Student: The target is a BrnT family toxin from Methanomicrobia: MIQISNKTFRYTKTARDQIALYSIDPYWLKERIKEEEWKRKGKTNEFQVSFIRRGAVYTIRVADYEDYILIISIHKTTSRKRIKEVRRGD

The starting nanobody, numbered sequentially, is: QVQLVESGGGLVQAGGSLRLSCAASGITVSSYAMAWYRQDPGKQRALVARIRASGSIAYDDSVKGRFTISRDNAKNTVHLQMNSLKPEDTAVYYCNARAPGQEEEYWGQGTQVTVSS

Co-folded model of the target and the binder:
């Protein structure tokens, strides 16, 4: 098994609660976040990652630290508008 | 119809080099996350290198400093320059494409790389 990233992933309490709420496999989530484009948001080390999975858009807020990546929050929506935005690359 | 066609594999002695190419049609490589995966007999495919639409690049730790992924937008082609090859690099190498945020992936048919000691 070849691995690409060595940074540890950490989770806020909010993110852990959302992983449970949405029944997300955290192993799959980490790999999907590493694959995706990171859009800078607000602070210099904060980003958003968005992708479609099984008819829903997931939007993840992350912070990039020297030794770890912090998953701050996870939002899941089936909004048609949001799905169209992600398909267009917005 | 999306097609990815790999080429450049072959037999090479340890310490040698190969350059893999992935010619794409039906997509624009600059708008996709393009990647090279490898598959060992009896194992699942594993990521070797990725170049995202943004241009950011990731490598598996075992190939850092030896392999270089690159994109030629004019020829709609992605390359993997493989230097200092080792017998453990022996595998079938596959080209992969996925648009940012999307679920669907496209795969080539693979090219064999064999590194003899």
């Amino acid at each position: 098994m070849i691995q690409i990233s060595n940074k540890t992933f950490r989770y806020t309490k909010t993110a852990r609660d959302q992983i449970a709420l949405y029944s997300i496999d955290p192993y799959w989530l980490k790999e999907r976040i590493k694959e995706e484009e990171w859009k800078r948001k607000g602070k210099t080390n904060e980003f958003q990652v968005s992708f479609i999975r099984r008819g829903a858009v997931y939007t993840i807020r992350v912070a990039d630290y020297e030794d770890y990546i912090l998953i701050i929050s996870i939002h899941k929506t089936t909004s048609r508008k949001r799905i169209k935005e992600v398909r267009r690359g917005d | 119809q999306v097609q990815l066609v790999e080429s450049g594999g072959g037999l090479v002695q340890a310490g040698g080099s190969l350059r893999l190419s992935c010619a794409a049609s039906g997509i624009t490589v600059s708008s996709y996350a393009m990647a090279w995966y490898r598959q060992d007999p009896g194992k699942q495919r594993a990521l070797v290198a990725r170049i995202r639409a943004s241009g950011s690049i990731a490598y598996d730790d075992s190939v850092k400093g030896r392999f270089t992924i690159s994109r030629d937008n004019a020829k709609n082609t992605v390359h993997l320059q493989m230097n200092s090859l080792k017998p453990e690099d022996t595998a079938v190498y596959y080209c992969n494409a996925r648009a940012p945020g999307q679920e669907e992936e496209y795969w080539g048919q693979g090219t064999q790389v064999t590194v003899s000691s």

Tutor: Every structure and binding outcome here comes from computation, not experiment.

Student: What does A58D do?

Tutor: It is predicted to strengthen binding. Ala58 in CDR2 has no steady contact, whereas aspartate grazes the target's Ile2, Ile4 and Lys34, perhaps drawn by the lysine's positive charge. The binder's Arg52 also gains a hydrogen bond to the backbone of target Glu36. This becomes the parent sequence.

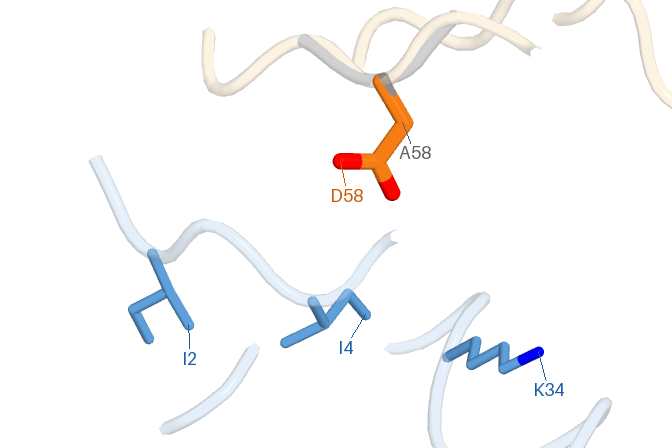
A58D beside target Ile2, Ile4 and Lys34, with the old side chain gray, the new orange and target residues blue. Dashes in these pictures mark polar contacts in a single prediction; the discussion ignores those that don't recur across predictions.

Student: What about R50T/R52Q/I57L/G101T?

Tutor: Predicted affinity decreases sharply, and no reliable complex emerges. Two CDR2 arginines facing the target's acidic Glu35–Glu37 stretch disappear, as does Gly101 in CDR3, whose backbone bonds to target Glu36 and Ile52. No single edit can be blamed, and the parent stays.

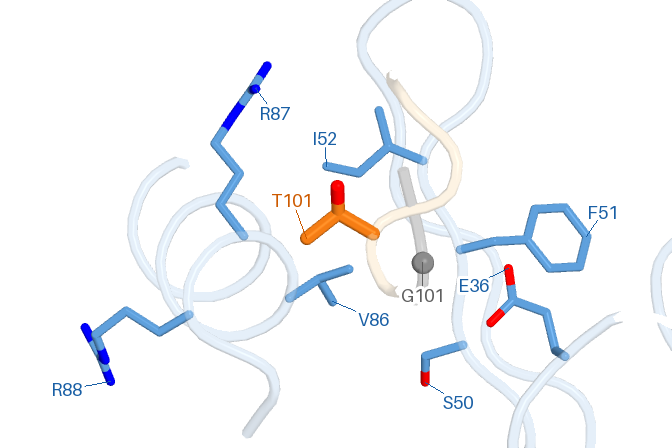
G101T laid onto the parent's pose, near target Glu36, Ile52 and Val86.

Student: And A53K/A99K/Q102N/E105P?

Tutor: The set is predicted to be advantageous. In CDR2, Lys53 keeps its backbone bond to target Glu37 and adds a hydrogen bond to the Gly89 backbone. In CDR3, Lys99 rests against target Arg88 and Gly89, where alanine made no steady contact. Asn102 retains glutamine's contacts with target Arg32 and Arg87 while adding a bond to the latter's backbone, and Pro105 removes a negative charge near target Glu35. Any of these may help, and all four enter the parent sequence.

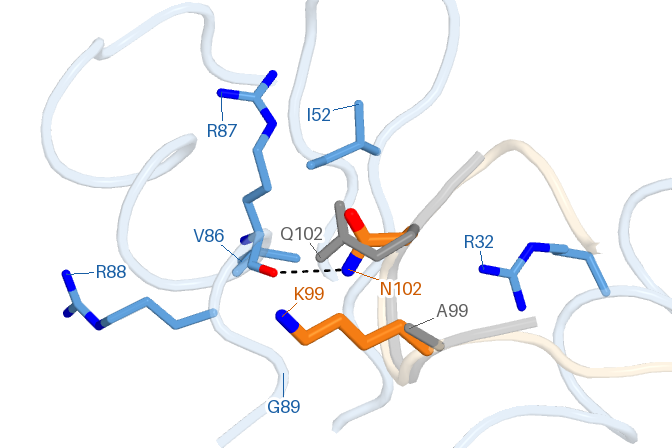
Q102N and A99K with target Arg32, Arg87, Arg88 and Gly89.

Student: How does G101S fare?

Tutor: It is predicted to weaken binding greatly. Serine hydrogen-bonds to target Asp90 but gives up glycine's backbone bonds to Glu36 and Ile52, and the binder's Pro100 pairs with Ile52 instead. Even a small side chain seems to push the loop out of register.

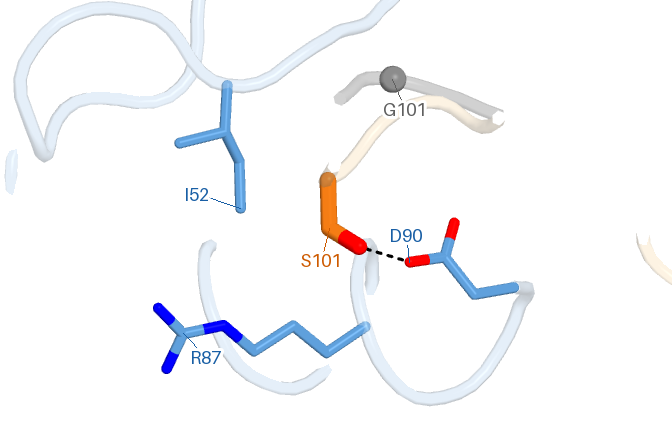
G101S near target Ile52, Arg87 and Asp90, with the old binder laid onto the new pose.

Student: What happens with S54F/D58N/Y59F/R98S?

Tutor: Predicted affinity falls steeply, leaving no trustworthy placement. The binder loses Ser54's hydroxyl, which bonds to target Glu37, and Arg98's salt bridge to target Glu35. Those polar losses are plausible causes, but their effects cannot be separated from the other edits.

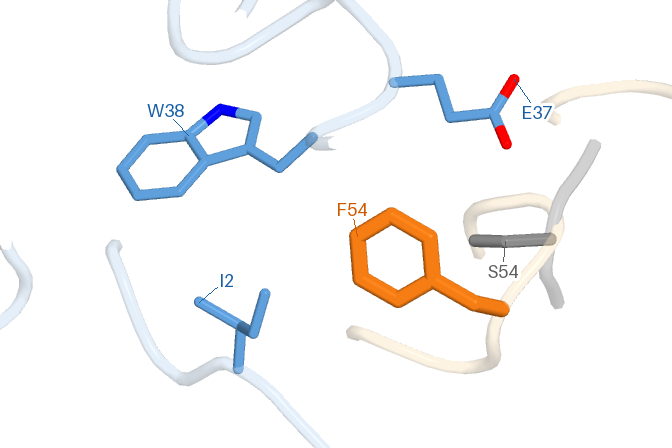
S54F near target Ile2, Glu37 and Trp38.

Student: And R50K/Y59R/R98S/N102L?

Tutor: This is predicted to be severely damaging, and the binding mode is uncertain. In the parent, Arg50 and Arg98 both form salt bridges with target Glu35. Lysine keeps the charge but serine does not, and leucine cannot reproduce Asn102's side-chain bond to target Arg87. The cause remains unresolved.

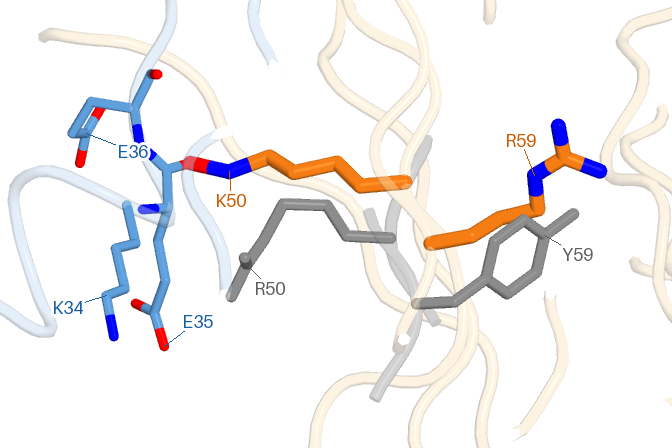
R50K and Y59R with target Lys34, Glu35 and Glu36.

Student: What does E103G change?

Tutor: It is predicted to weaken binding substantially. Glu103 in CDR3 lies against target Arg53 and hydrogen-bonds to the Arg54 backbone, an acid well suited to a basic patch. Glycine holds neither contact, and the binder's Lys99 and Pro100 lose touch with target Gly89, suggesting that the glutamate steadies the loop.

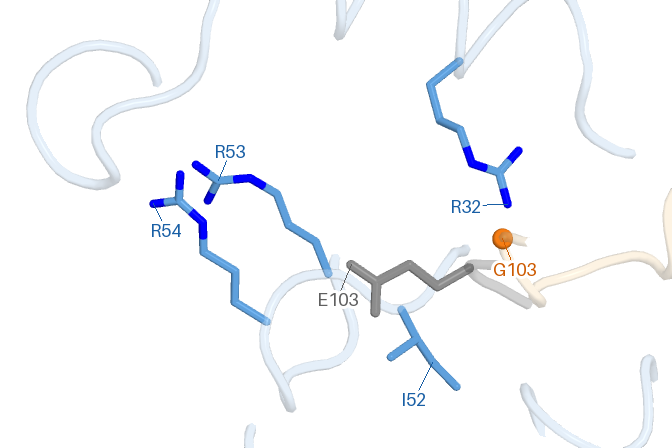
E103G near target Arg32, Ile52, Arg53 and Arg54.

Student: How about G101W?

Tutor: Predicted affinity decreases markedly. Tryptophan leans on target Ile52, Val86 and Arg87, but glycine's backbone bonds vanish and the binder's Pro100 again takes over the pairing with Ile52. The added surface apparently cannot make up for a displaced loop.

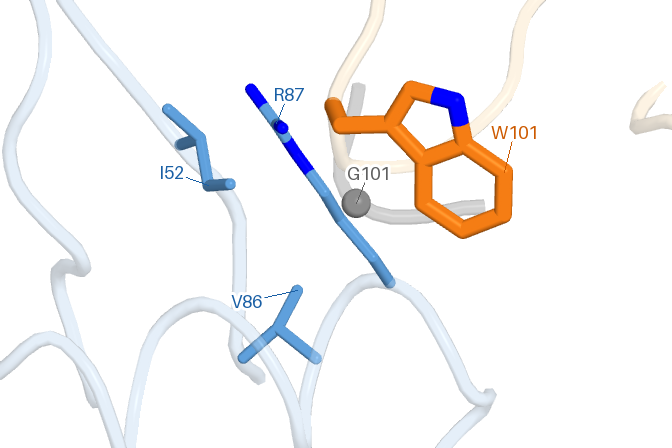
G101W against target Ile52, Val86 and Arg87, with the old binder laid onto the new pose.

Student: And G101P?

Tutor: It is predicted to be highly damaging, with no dependable docking. Proline lacks a backbone NH and restricts the chain's angles, which probably conflicts with the bonds glycine makes to target Glu36 and Ile52.

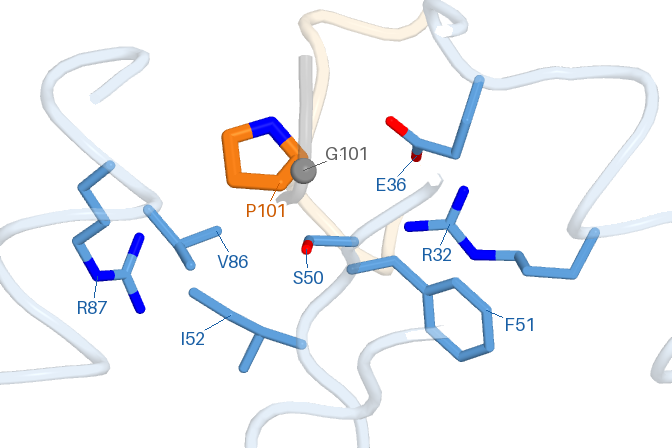
G101P near target Glu36, Phe51 and Ile52.

Student: What comes of P100F?

Tutor: Binding is predicted to weaken drastically, and the complex is unresolved. The parent's Pro100 nestles against target Glu37 and Gly89. Phenylalanine may be too large there, and it gives up proline's rigid backbone.

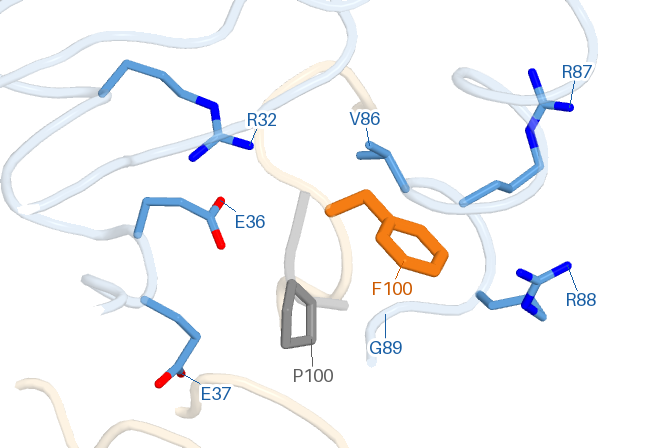
P100F laid onto the parent's pose, near target Glu37, Arg88 and Gly89.

Student: What about K99N?

Tutor: Predicted affinity drops a long way. Asparagine loses lysine's contacts with target Arg88 and Gly89, and its backbone bonds to Arg32 instead. The binder shifts, and its Gly101 lets go of target Glu36. Lysine's reach may help hold CDR3 in place.

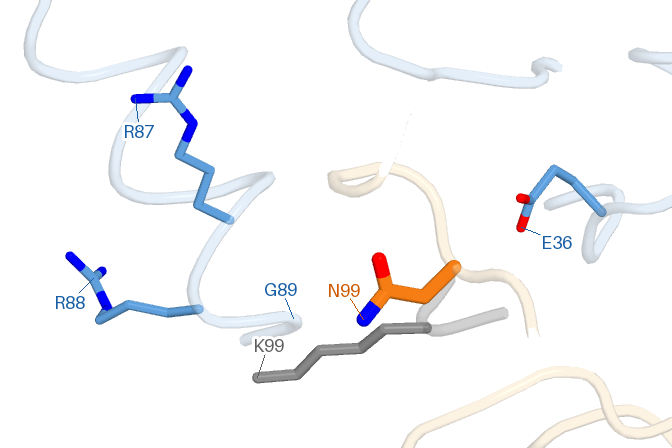
K99N near target Glu36, Arg87, Arg88 and Gly89.

Student: And P100N?

Tutor: It too is predicted to be very damaging, yielding no credible complex. Asparagine is much smaller than phenylalanine, so bulk alone is an unlikely explanation. Proline's ring probably shapes the loop as well as fitting against target Glu37 and Gly89.

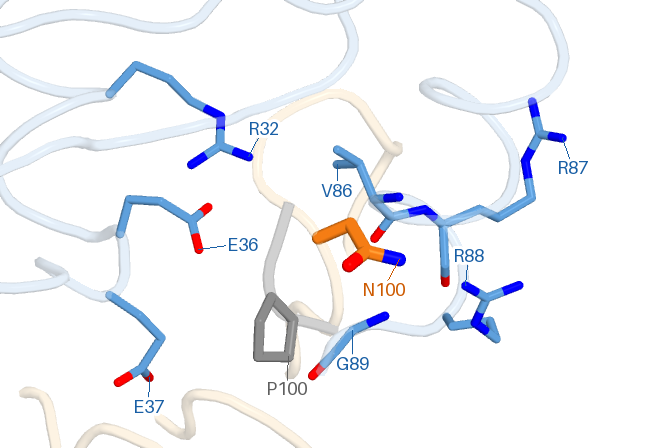
P100N laid onto the parent's pose, near target Glu37, Arg88 and Gly89.

Student: How does R98W turn out?

Tutor: It is predicted to weaken binding severely, and the nanobody finds no settled position. Arg98 in CDR3 sits near the like-charged target Arg32, but it also forms a salt bridge with Glu35. Tryptophan would remove both repulsion and attraction while adding bulk, so the bridge or the fit presumably matters more.

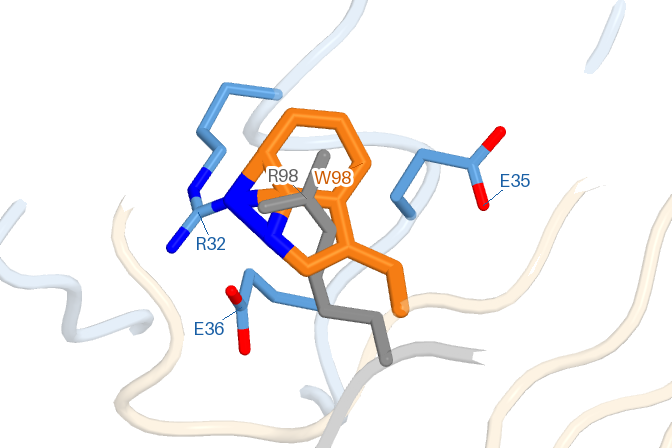
R98W near target Arg32, Glu35 and Glu36.

Student: And R50H/R98Y/K99R/G101S?

Tutor: Predicted affinity plunges, with no convincing arrangement. Both binder arginines that pair with target Glu35 are replaced, and G101S is already predicted to be damaging alone. This says little about whether arginine could stand in for Lys99, and the parent is unchanged.

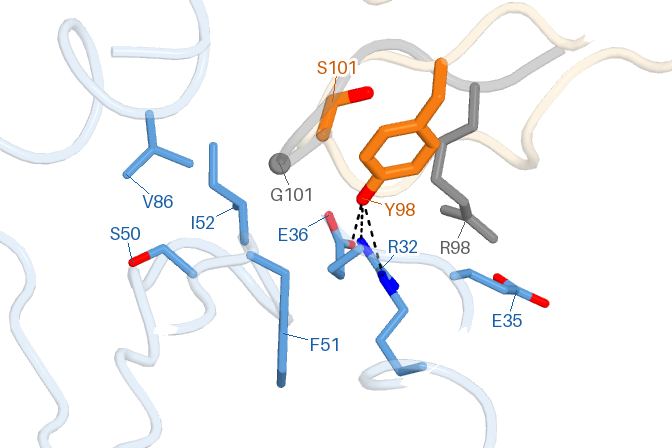
R98Y and G101S near target Arg32, Glu35, Glu36 and Ile52.

Student: What does A33I do?

Tutor: Predicted affinity increases. Ala33 in CDR1 has no steady contact, while isoleucine reaches target Glu36 and Glu37, probably filling space along their nonpolar stems. The binder's Lys53 also settles against Glu37, although Ser54 loses its side-chain bond there. A33I joins the parent sequence.

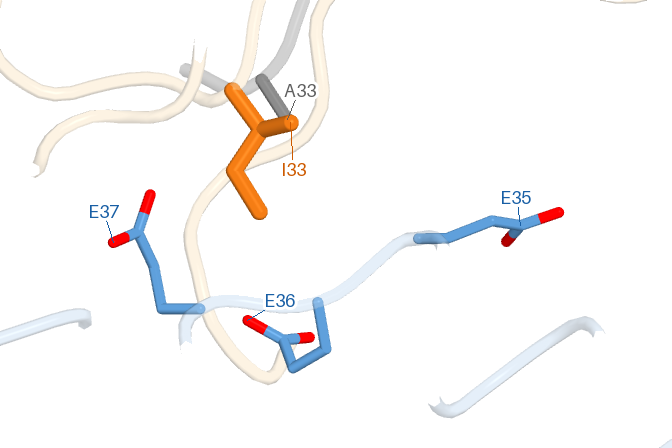
A33I beside target Glu35, Glu36 and Glu37.

Student: What about K99E?

Tutor: It is predicted to weaken binding. An acid might seem to suit the target's arginines, but glutamate only brushes Arg87 and loses lysine's contacts with Arg88 and Gly89. The binder's Lys53 and Asn102 also lose their bonds to this segment's backbone. As with asparagine, a shorter side chain without positive charge seems to hold it less well.

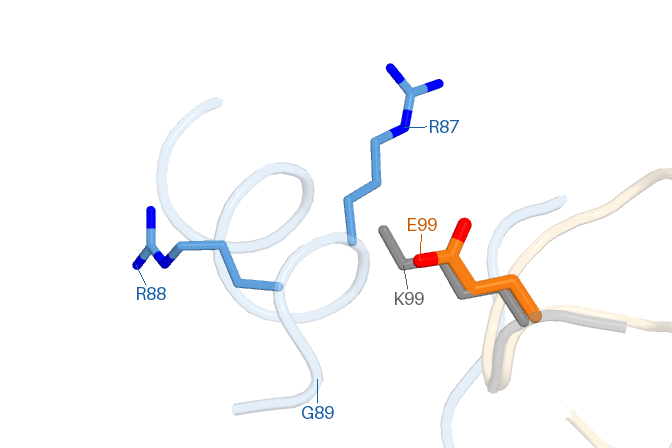
K99E near target Arg87, Arg88 and Gly89.

Student: And R50H/K53Y/D58V/P100H?

Tutor: The combination is predicted to be extremely damaging, and its placement is unreliable. It removes Arg50 from beside target Glu35, Lys53's bond to target Gly89, and Asp58's light contacts. Losing Pro100 could suffice, given the single edits there, but this design does not isolate it.

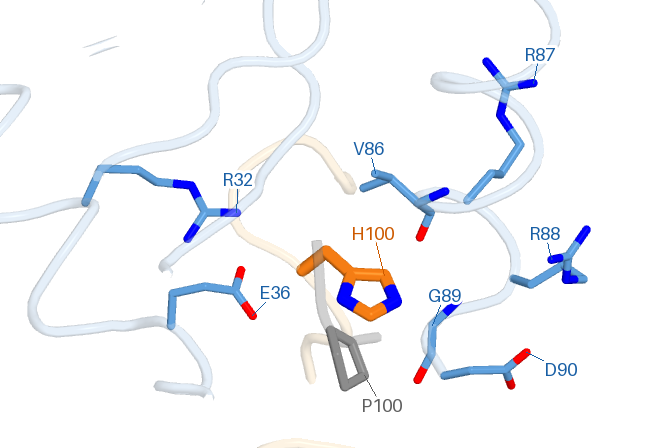
P100H laid onto the parent's pose, near target Glu36, Arg88 and Gly89.

Student: How does Y59R fare alone?

Tutor: It is predicted to be tolerated, with essentially no change. Tyr59 in CDR2 bonds to target Ser5 through its backbone, whereas arginine only skims that residue. The tyrosine ring appears to contribute little, but with no gain the parent stays.

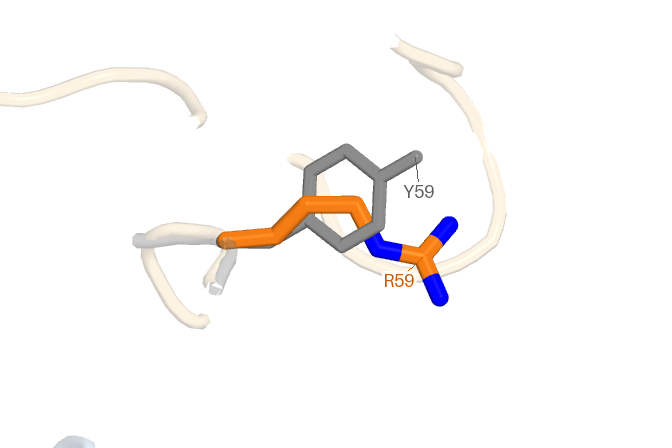
Y59R, with no target residue close enough to be drawn.

Student: Which design is best overall?

Tutor: The one carrying A33I/A53K/A58D/A99K/Q102N/E105P, which has a confidently modelled interface and is predicted to bind far more strongly than the start: QVQLVESGGGLVQAGGSLRLSCAASGITVSSYIMAWYRQDPGKQRALVARIRKSGSIDYDDSVKGRFTISRDNAKNTVHLQMNSLKPEDTAVYYCNARKPGNEEPYWGQGTQVTVSS

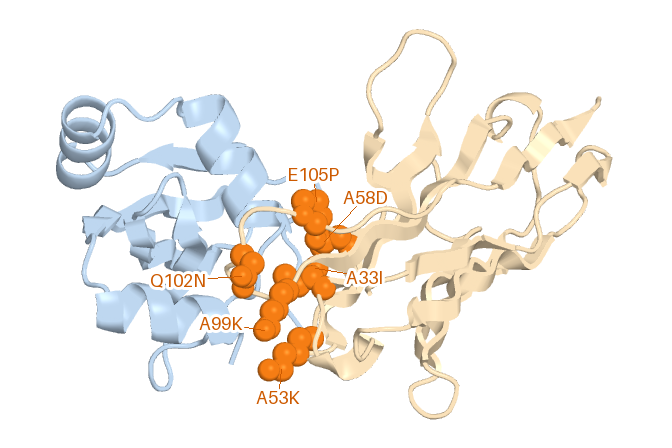
The final complex, with the target pale blue, the binder pale orange and side chains that differ from the start as orange spheres.

Student: So what does this target want from a binder?

Tutor: The predictions favor a precisely shaped CDR3. Arg98 pairs with target Glu35, long Lys99 reaches target Arg88 and Gly89, rigid Pro100 and side-chain-free Gly101 seat the loop against target Glu36, Glu37 and Ile52, and acidic Glu103 meets target Arg53 and Arg54.

They also favor hydrophobic Ile33 against the target's glutamates and acidic Asp58 near its Lys34. Basic Arg50, Arg52 and Lys53, small Ser54, polar Asn102 and uncharged Pro105 suit the modelled interface, though these positions change only in groups. Position 59 looks more permissive.

The predictions disfavor adding a side chain at binder position 101, replacing Pro100, shortening Lys99, stripping Glu103, or trading Arg98's salt bridge for aromatic bulk.